# Single edits to a minibinder against a halobacterial cupin

The target was a cupin from Halobacteria.

Target sequence: MEHTDIDDVRQDPHPMGVNRDRRPVTDALGAEDVTVVRYELAPGEQFSGGLHTHHDQEEVFYVLAGTATFDIGPEPEPDHAEGHADGRPETETVAVGAGEAVRFPPGQFQCGRNESDGPVVGLAIAAPGSRHDWAALESFAPCGECDELTSHGVQEPDDGMTVYCNECGTELDVA

Starting binder sequence: SSEEYFEKRKKLFDLYREAQKKGDAELMKEIKKEFVELFIKYLKEAGSEDEEIVDLLLKAANKPGGMTIIMVIINAKN

Co-folded model of the target and the binder:
Amino acid sequence: MEHTDIDDVRQDPHPMGVNRDRRPVTDALGAEDVTVVRYELAPGEQFSGGLHTHHDQEEVFYVLAGTATFDIGPEPEPDHAEGHADGRPETETVAVGAGEAVRFPPGQFQCGRNESDGPVVGLAIAAPGSRHDWAALESFAPCGECDELTSHGVQEPDDGMTVYCNECGTELDVA
Amino acid sequence: SSEEYFEKRKKLFDLYREAQKKGDAELMKEIKKEFVELFIKYLKEAGSEDEEIVDLLLKAANKPGGMTIIMVIINAKN
Repeated sequence: MEHTDIDDVRQDPHPMGVNRDRRPVTDALGAEDVTVVRYELAPGEQFSGGLHTHHDQEEVFYVLAGTATFDIGPEPEPDHAEGHADGRPETETVAVGAGEAVRFPPGQFQCGRNESDGPVVGLAIAAPGSRHDWAALESFAPCGECDELTSHGVQEPDDGMTVYCNECGTELDVA
Repeated sequence: SSEEYFEKRKKLFDLYREAQKKGDAELMKEIKKEFVELFIKYLKEAGSEDEEIVDLLLKAANKPGGMTIIMVIINAKN
């Protein structure tokens, strides 16, 4: 049994500072099958760097204070591998206020943000697993060959890593 | 601040896309250099202690297509 006060968990800001008060509760407890992170988002901050999905996990956001706004992308086609019909995300928005929760199944694109004038406090809960698998990740970025924003996946062949465009198949070597 | 990074990144991305449409290879190279300098500055200021992600991002910054690689990785990080 492990116990912590989340206010004592050291902040680990997003690498580009889209959030700063980011507390990895999973790491503090040594959890192996569930991911739990507490965020306090200042006005203009985001839960993640942009529109993305994890094909190997579901994710739940539980808002404790304020109102978060989520951009929500298209669901995967049931009869096909994941992907986009036109390479552009179609998004809707949903507001999630204090005491409310939202669930994103594997393959649903999302990005949560604080568009309000006050703080947003929330828990991000993802399972199974305590870490995101790179191979199950998909996110939107510019593709130089397609000349538009397209979804990209990650693969790890032979201890390397590549990023690939799901529209044209162009691969970019990371390592 | 992260707001400054994302505003400047958006401007650089829009300029890069316009330079790419025109086939202006010298401008594309200059914009990529400016993006890498901006990215390294704000990566350092953010102070993430996730050494694995920071090392991965620094490697990506010097690769062909590094702007795209960085965006893919950053967008997924939560």

All structures and binding effects described here were predicted from computer-generated interfaces, and none was measured.

## Leu43Gln

The first edit replaced Leu43, in the binder's second helix, which lay against target Pro15 and Met16. Glutamine was predicted to be damaging, and the starting sequence remained the working design. Gln43 made no lasting contact with the target, probably because a polar amide was a poor partner for these nonpolar side chains.

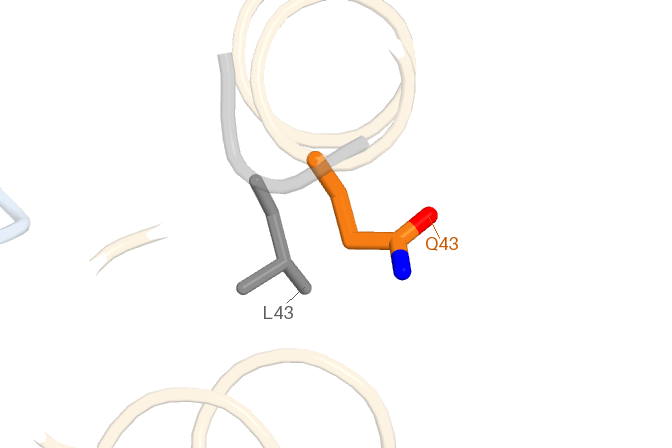
Leu43Gln with the old binder laid onto the new pose, the old side chain gray and the new one orange; target residues, blue in the close-ups, are too distant to be drawn here. Each close-up shows one of several predicted models, with close polar atoms joined by dashes; the description keeps to bonds found in a majority of the models.

## Glu49Ala

Glu49, in the loop after the binder's second helix, formed a salt bridge with target Arg10 and a backbone hydrogen bond to target Asp12. Shortening it to alanine was predicted to be damaging. Ala49 held neither partner, suggesting that the charge pair helped to anchor this loop.

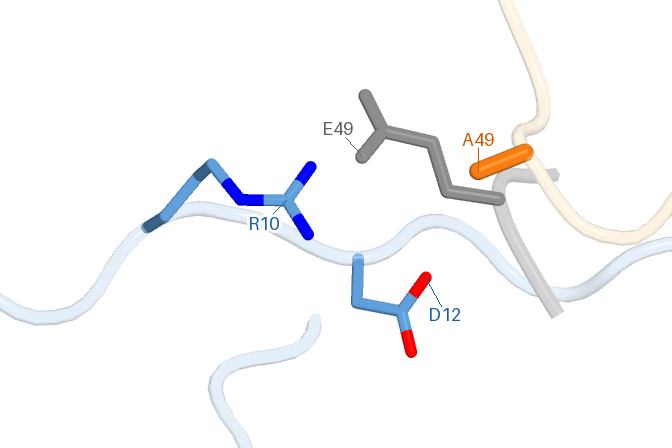
Glu49Ala with target Arg10 and Asp12.

## Gln20Asn

In the binder's first helix, Gln20 only grazed target Gly144 and Asp147. Asparagine was predicted to be tolerated, without gain, and was not adopted. The shorter amide still brushed Gly144, and this peripheral position apparently had little to lose.

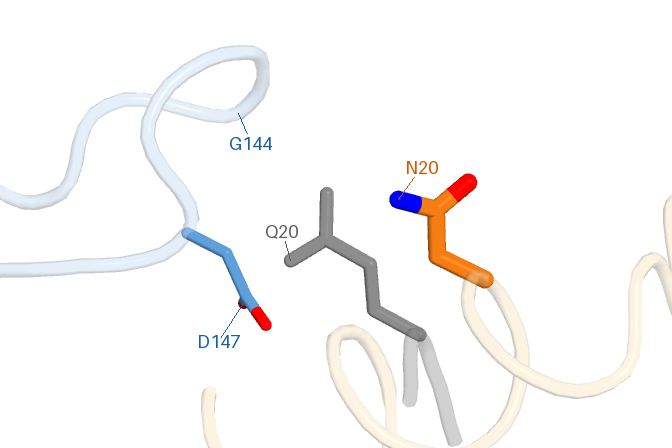
Gln20Asn with target Gly144 and Asp147.

## Ala46Gly

Binder Ala46, in the second helix, rested on target Pro15 and Met16. The prediction for glycine was a damaging one. Gly46 had no persistent contact, and binder Lys77 lost its backbone bonds to target His14 and Gly49. The methyl group probably filled a small space, and glycine may also have loosened the helix.

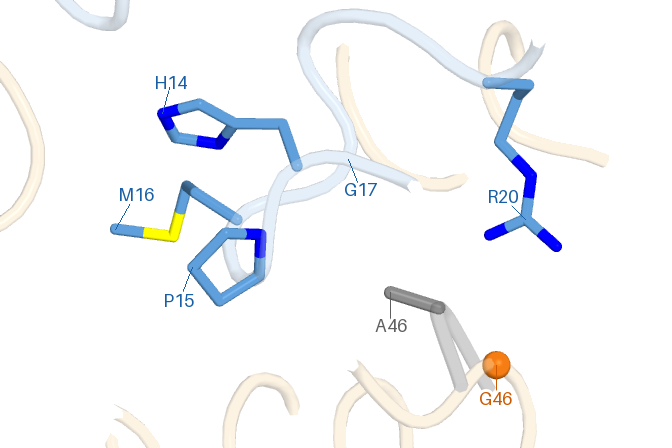
Ala46Gly with target residues His14 to Gly17 and Arg20.

## Ala76Arg

Ala76, in the binder's fourth helix, touched target His52 and Leu137. Despite its size, arginine was predicted to be tolerated, leaving the working design unchanged. Arg76 lay against target Trp134 and hydrogen-bonded to the backbone of target His132, but approached the like charge of target Arg131. These gains and costs may have cancelled.

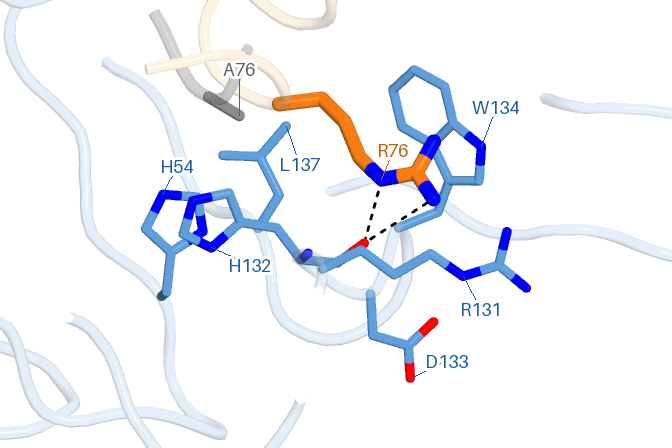
Ala76Arg, the old binder laid onto the new pose, with target His54, Arg131 to Trp134 and Leu137.

## Asn75Phe

Asn75, also in the binder's fourth helix, nestled against target Gly49 and Gly50. Its backbone bonded to target Gly50 and His52, and its side chain to the backbone of target Phe140. Phenylalanine was predicted to be severely damaging. The mutant could not be placed on the target with confidence; a bulky ring unable to replace the amide's hydrogen bond was probably ill suited to such close quarters.

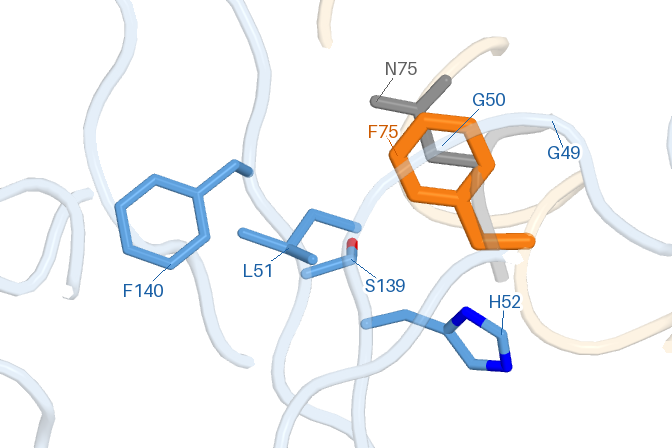
Asn75Phe with target Gly49 to His52, Ser139 and Phe140.

## Lys77Glu

Near the binder's C-terminus, Lys77 lay along target His14 and Pro15, made backbone bonds to target His14 and Gly49, and sat close to the like charge of target Arg22. Reversing the charge was predicted to be damaging. Glu77 only skimmed its surroundings, Arg22 included, and binder Leu43, Ala46 and Ile53 all lost touch with Pro15. The packing of lysine's hydrocarbon stem seemed to matter more than charge complementarity.

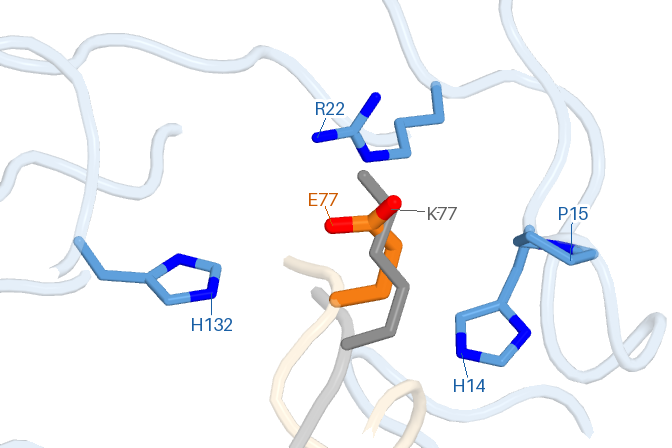
Lys77Glu with target His14, Pro15, Arg22 and His132.

## Ile69Glu

From the binder's fourth helix, Ile69 pressed into target Val163, Leu172 and Val174. Glutamate here was predicted to be highly damaging. No reliable pose emerged, consistent with the cost of burying a carboxylate in a hydrophobic patch.

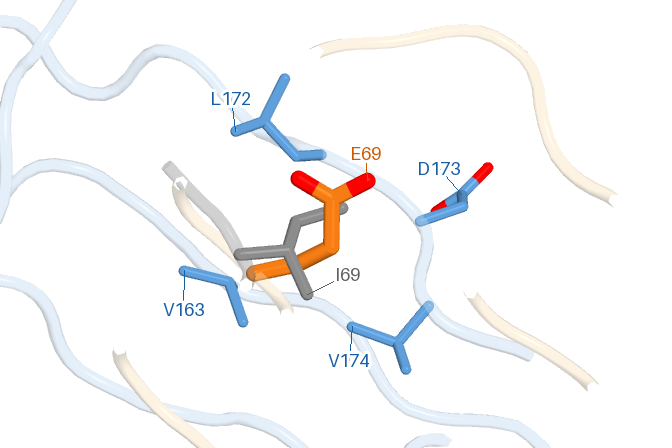
Ile69Glu with target Val163 and Leu172 to Val174.

## Ser48Asn

The binder's loop residue Ser48 hydrogen-bonded to target Asp12 and touched target Pro15. Its replacement by asparagine was predicted to be damaging. Asn48 kept the Pro15 contact but bonded to the backbone of target Pro13 instead, while binder Glu49 lost its backbone bond to Asp12. The larger side chain may have nudged the loop out of register.

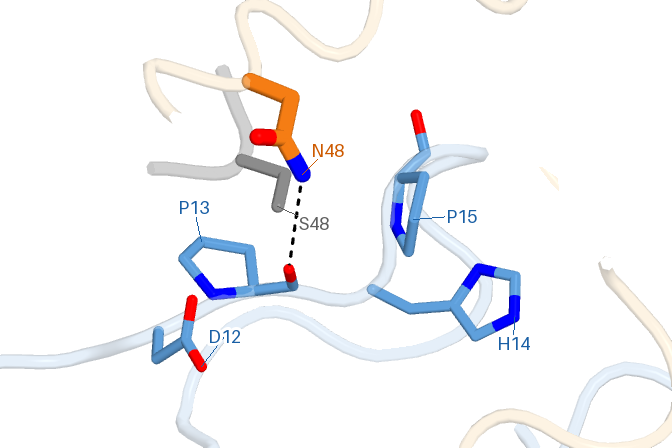
Ser48Asn with target Asp12 to Pro15.

## Ala46Ile

This mutant enlarged binder Ala46, the residue resting on target Pro15 and Met16. Isoleucine was predicted to be damaging, and the model gave no dependable pose. Together with the glycine result, this implied a space that fitted a methyl group but not a branched side chain.

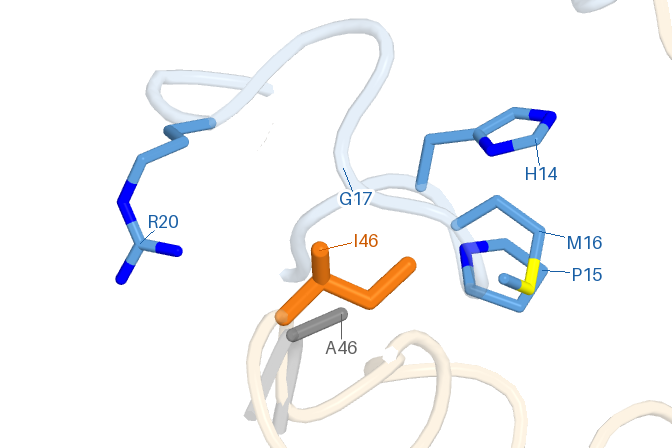
Ala46Ile laid onto the earlier design's pose, with target His14 to Gly17 and Arg20.

## Glu49Leu

Leucine replaced binder Glu49, the salt-bridge partner of target Arg10, with an uncharged side chain of similar size. The edit was predicted to be damaging. Leu49 found no stable contact, and the pose shifted, taking binder Tyr5 off target Met16 and binder Phe6 off target Val18. Since neither alanine nor leucine substituted, the carboxylate was probably what counted.

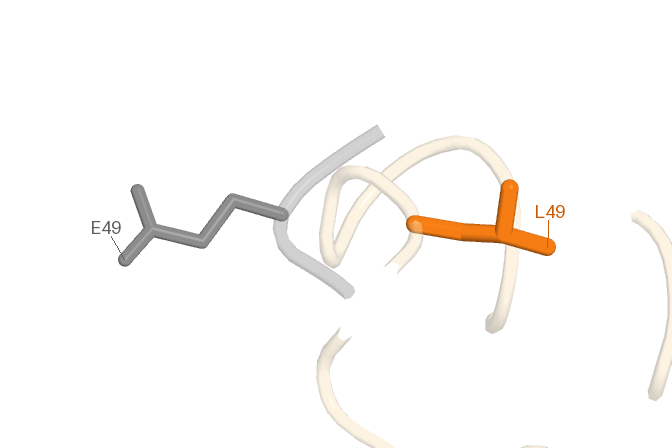
Leu49 in place of Glu49, with the old binder laid onto the new pose and no target residue near enough to draw.

## Lys77Ile

Binder Lys77, lying on target His14 and Pro15 near target Arg22, was next changed to isoleucine. This edit was predicted to be advantageous, and the mutant became the working design. Ile77 retained the His14 and Pro15 packing and the backbone bond to target Gly49, reached target Trp134, and carried no charge to repel Arg22. Given the glutamate result, nonpolar packing was the likelier source of the gain. Nearby, binder Ser48 and Glu49 lost their hydrogen bonds to target Asp12.

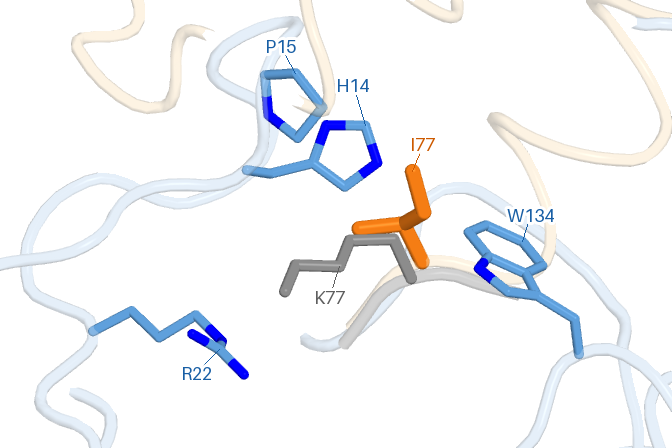
Lys77Ile with target His14, Pro15, Arg22 and Trp134.

## Phe6Tyr

Phe6, in the binder's first helix, leaned on target Val18. Adding a hydroxyl was predicted to be tolerated but no better, so phenylalanine stayed. Tyr6 kept the Val18 contact and hydrogen-bonded to the backbone of target Gly49, a bond that perhaps only repaid the cost of removing water from the hydroxyl.

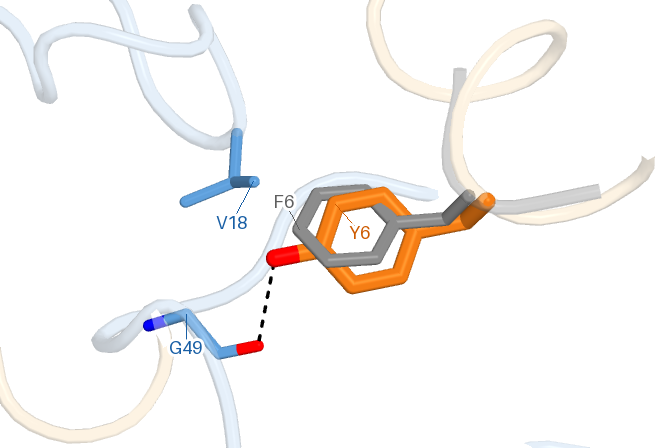
Phe6Tyr with target Val18 and Gly49.

## Ser48Ile

In the working design, binder Ser48 touched only target Pro15. Isoleucine was predicted to be strongly damaging, and no trustworthy pose was found. Because the serine's bond to target Asp12 was already absent, and asparagine had also been unfavorable, restricted space or loop geometry offered the more plausible explanation.

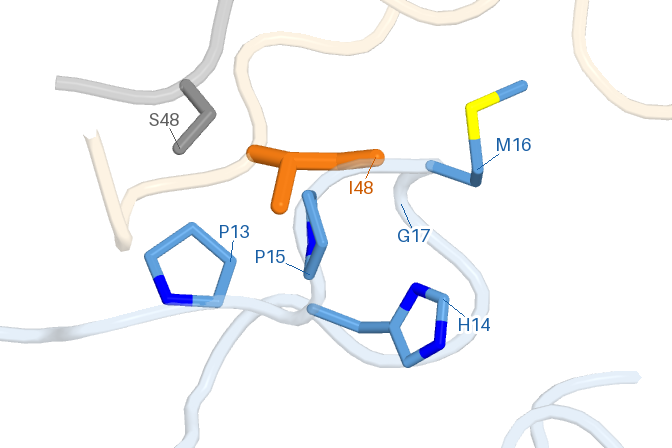
Ser48Ile laid onto the earlier design's pose, with target Pro13 to Gly17.

## Phe39Tyr

Binder Phe39, in the second helix, sat against target Met16. Tyrosine was predicted to be advantageous and joined Ile77 in the working design. The ring still met Met16, and the hydroxyl formed no bond to the target, so the local contacts did not explain the gain. A small repositioning may have helped: binder Tyr5 now reached target Val18, binder Phe6 reached target Gln46, and binder Arg9 bonded to the backbone of target Gly49.

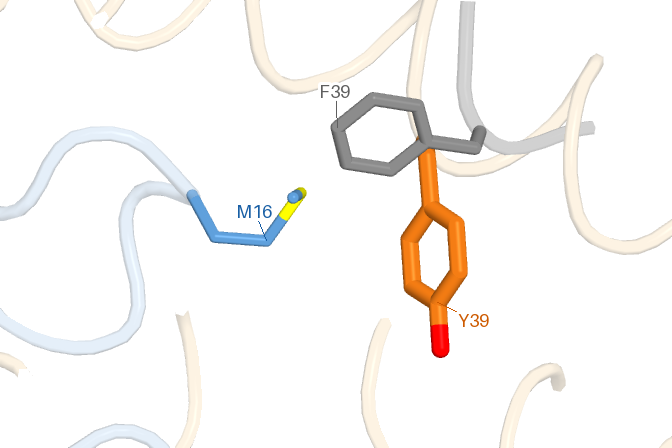
Phe39Tyr with target Met16.

## Phe13Leu

Phe13, in the binder's first helix, covered target Pro142 and Leu149. The smaller leucine was predicted to be advantageous and was carried forward. Leu13 touched only Pro142, but binder Arg17 now packed against Leu149, binder Ile73 reached target Val163, and the backbone of binder Ala46 bonded to target Arg20. Removing the ring may have let the helices settle more closely.

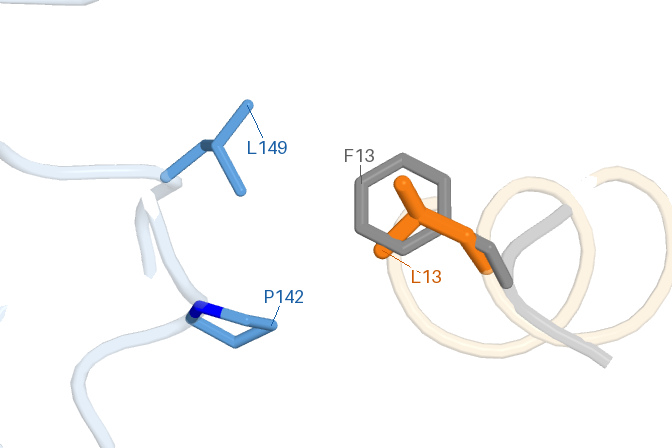
Phe13Leu with target Pro142 and Leu149.

## Ile74Leu

Ile74, in the binder's fourth helix, contacted target Met16 and made backbone bonds to target His14 and Gly49. Although leucine is its isomer, the exchange was predicted to be very damaging. Leu74 kept the Met16 and Gly49 contacts but lost the His14 bond, and binder Ser2, Glu3 and Tyr5 lost contacts with target Glu45, Gly44 and Val18, respectively. These changes hardly accounted for so large an effect, though isoleucine's branching close to the backbone may have been important for fit.

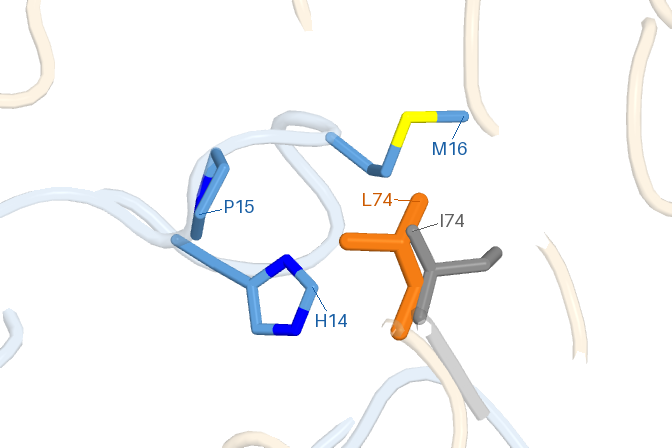
Ile74Leu with target His14, Pro15 and Met16.

## Asn78Gln

The binder's terminal Asn78 hydrogen-bonded to target His52 and Glu59 and, through its backbone, to target Arg22. Glutamine was predicted to be tolerated, with no net change, and was not retained. Gln78 preserved those bonds, added bonds to target Tyr39 and Gln110, and touched target Phe47 and Ser48. Losses elsewhere, including the bond from binder Ala46 to target Arg20, may have offset them.

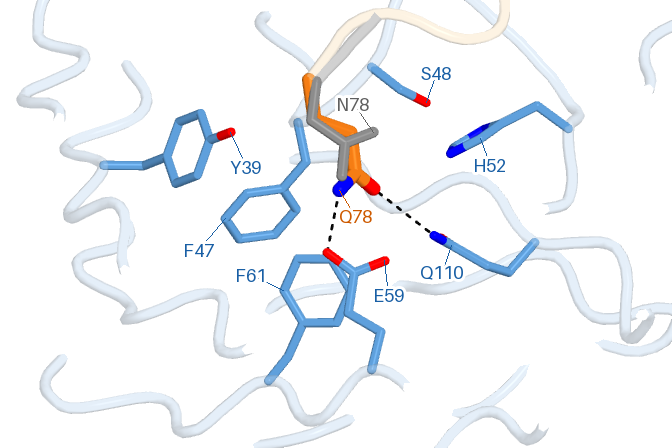
Asn78Gln with target Tyr39, Phe47, Ser48, His52, Glu59 and Gln110.

## The Phe13Leu/Phe39Tyr/Lys77Ile design

The best design overall combined Phe13Leu/Phe39Tyr/Lys77Ile. It was predicted to bind far better than the starting sequence, with a confidently modelled interface.

Final sequence: SSEEYFEKRKKLLDLYREAQKKGDAELMKEIKKEFVELYIKYLKEAGSEDEEIVDLLLKAANKPGGMTIIMVIINAIN

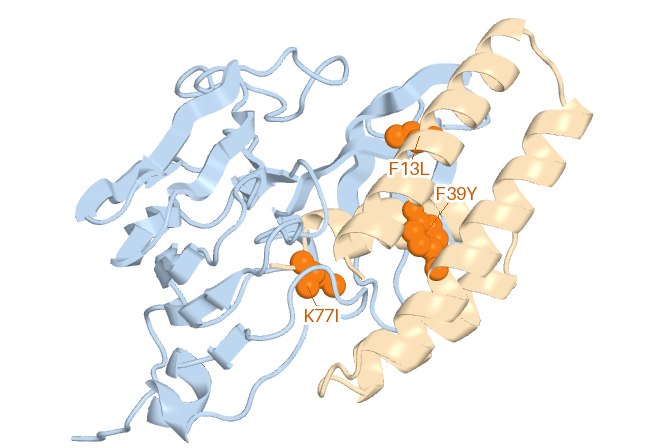
The final complex, with the target pale blue, the binder pale orange and the side chains that differ from the start as orange spheres.

## What the predictions favored against this cupin

The binder's fourth helix and tail carried the core of the modelled interface. The predictions favored Ile69 against target Val163, Leu172 and Val174, isoleucine specifically at binder position 74, and Asn75 beside target Gly49 and Gly50. Nonpolar Ile77, among target His14, Pro15 and Trp134, was preferred to either charge. The terminal amide, bonded to target His52 and Glu59, could be asparagine or glutamine.

Target Pro15 and Met16 called for closely fitted partners on the binder: Tyr39, hydrophobic Leu43, and small Ala46 and Ser48. Acidic Glu49 was favored opposite target Arg10, and leucine over phenylalanine at binder position 13, against target Pro142. Binder positions 6, 20 and 76 accepted the substitutions tried, although new hydrogen bonds alone brought no predicted benefit.

The predictions argued against polar or charged side chains at binder positions 43 and 69, added bulk at 46, 48 and 75, glycine at 46, loss of the acid at 49, glutamate at 77, and treating leucine as interchangeable with isoleucine at 74.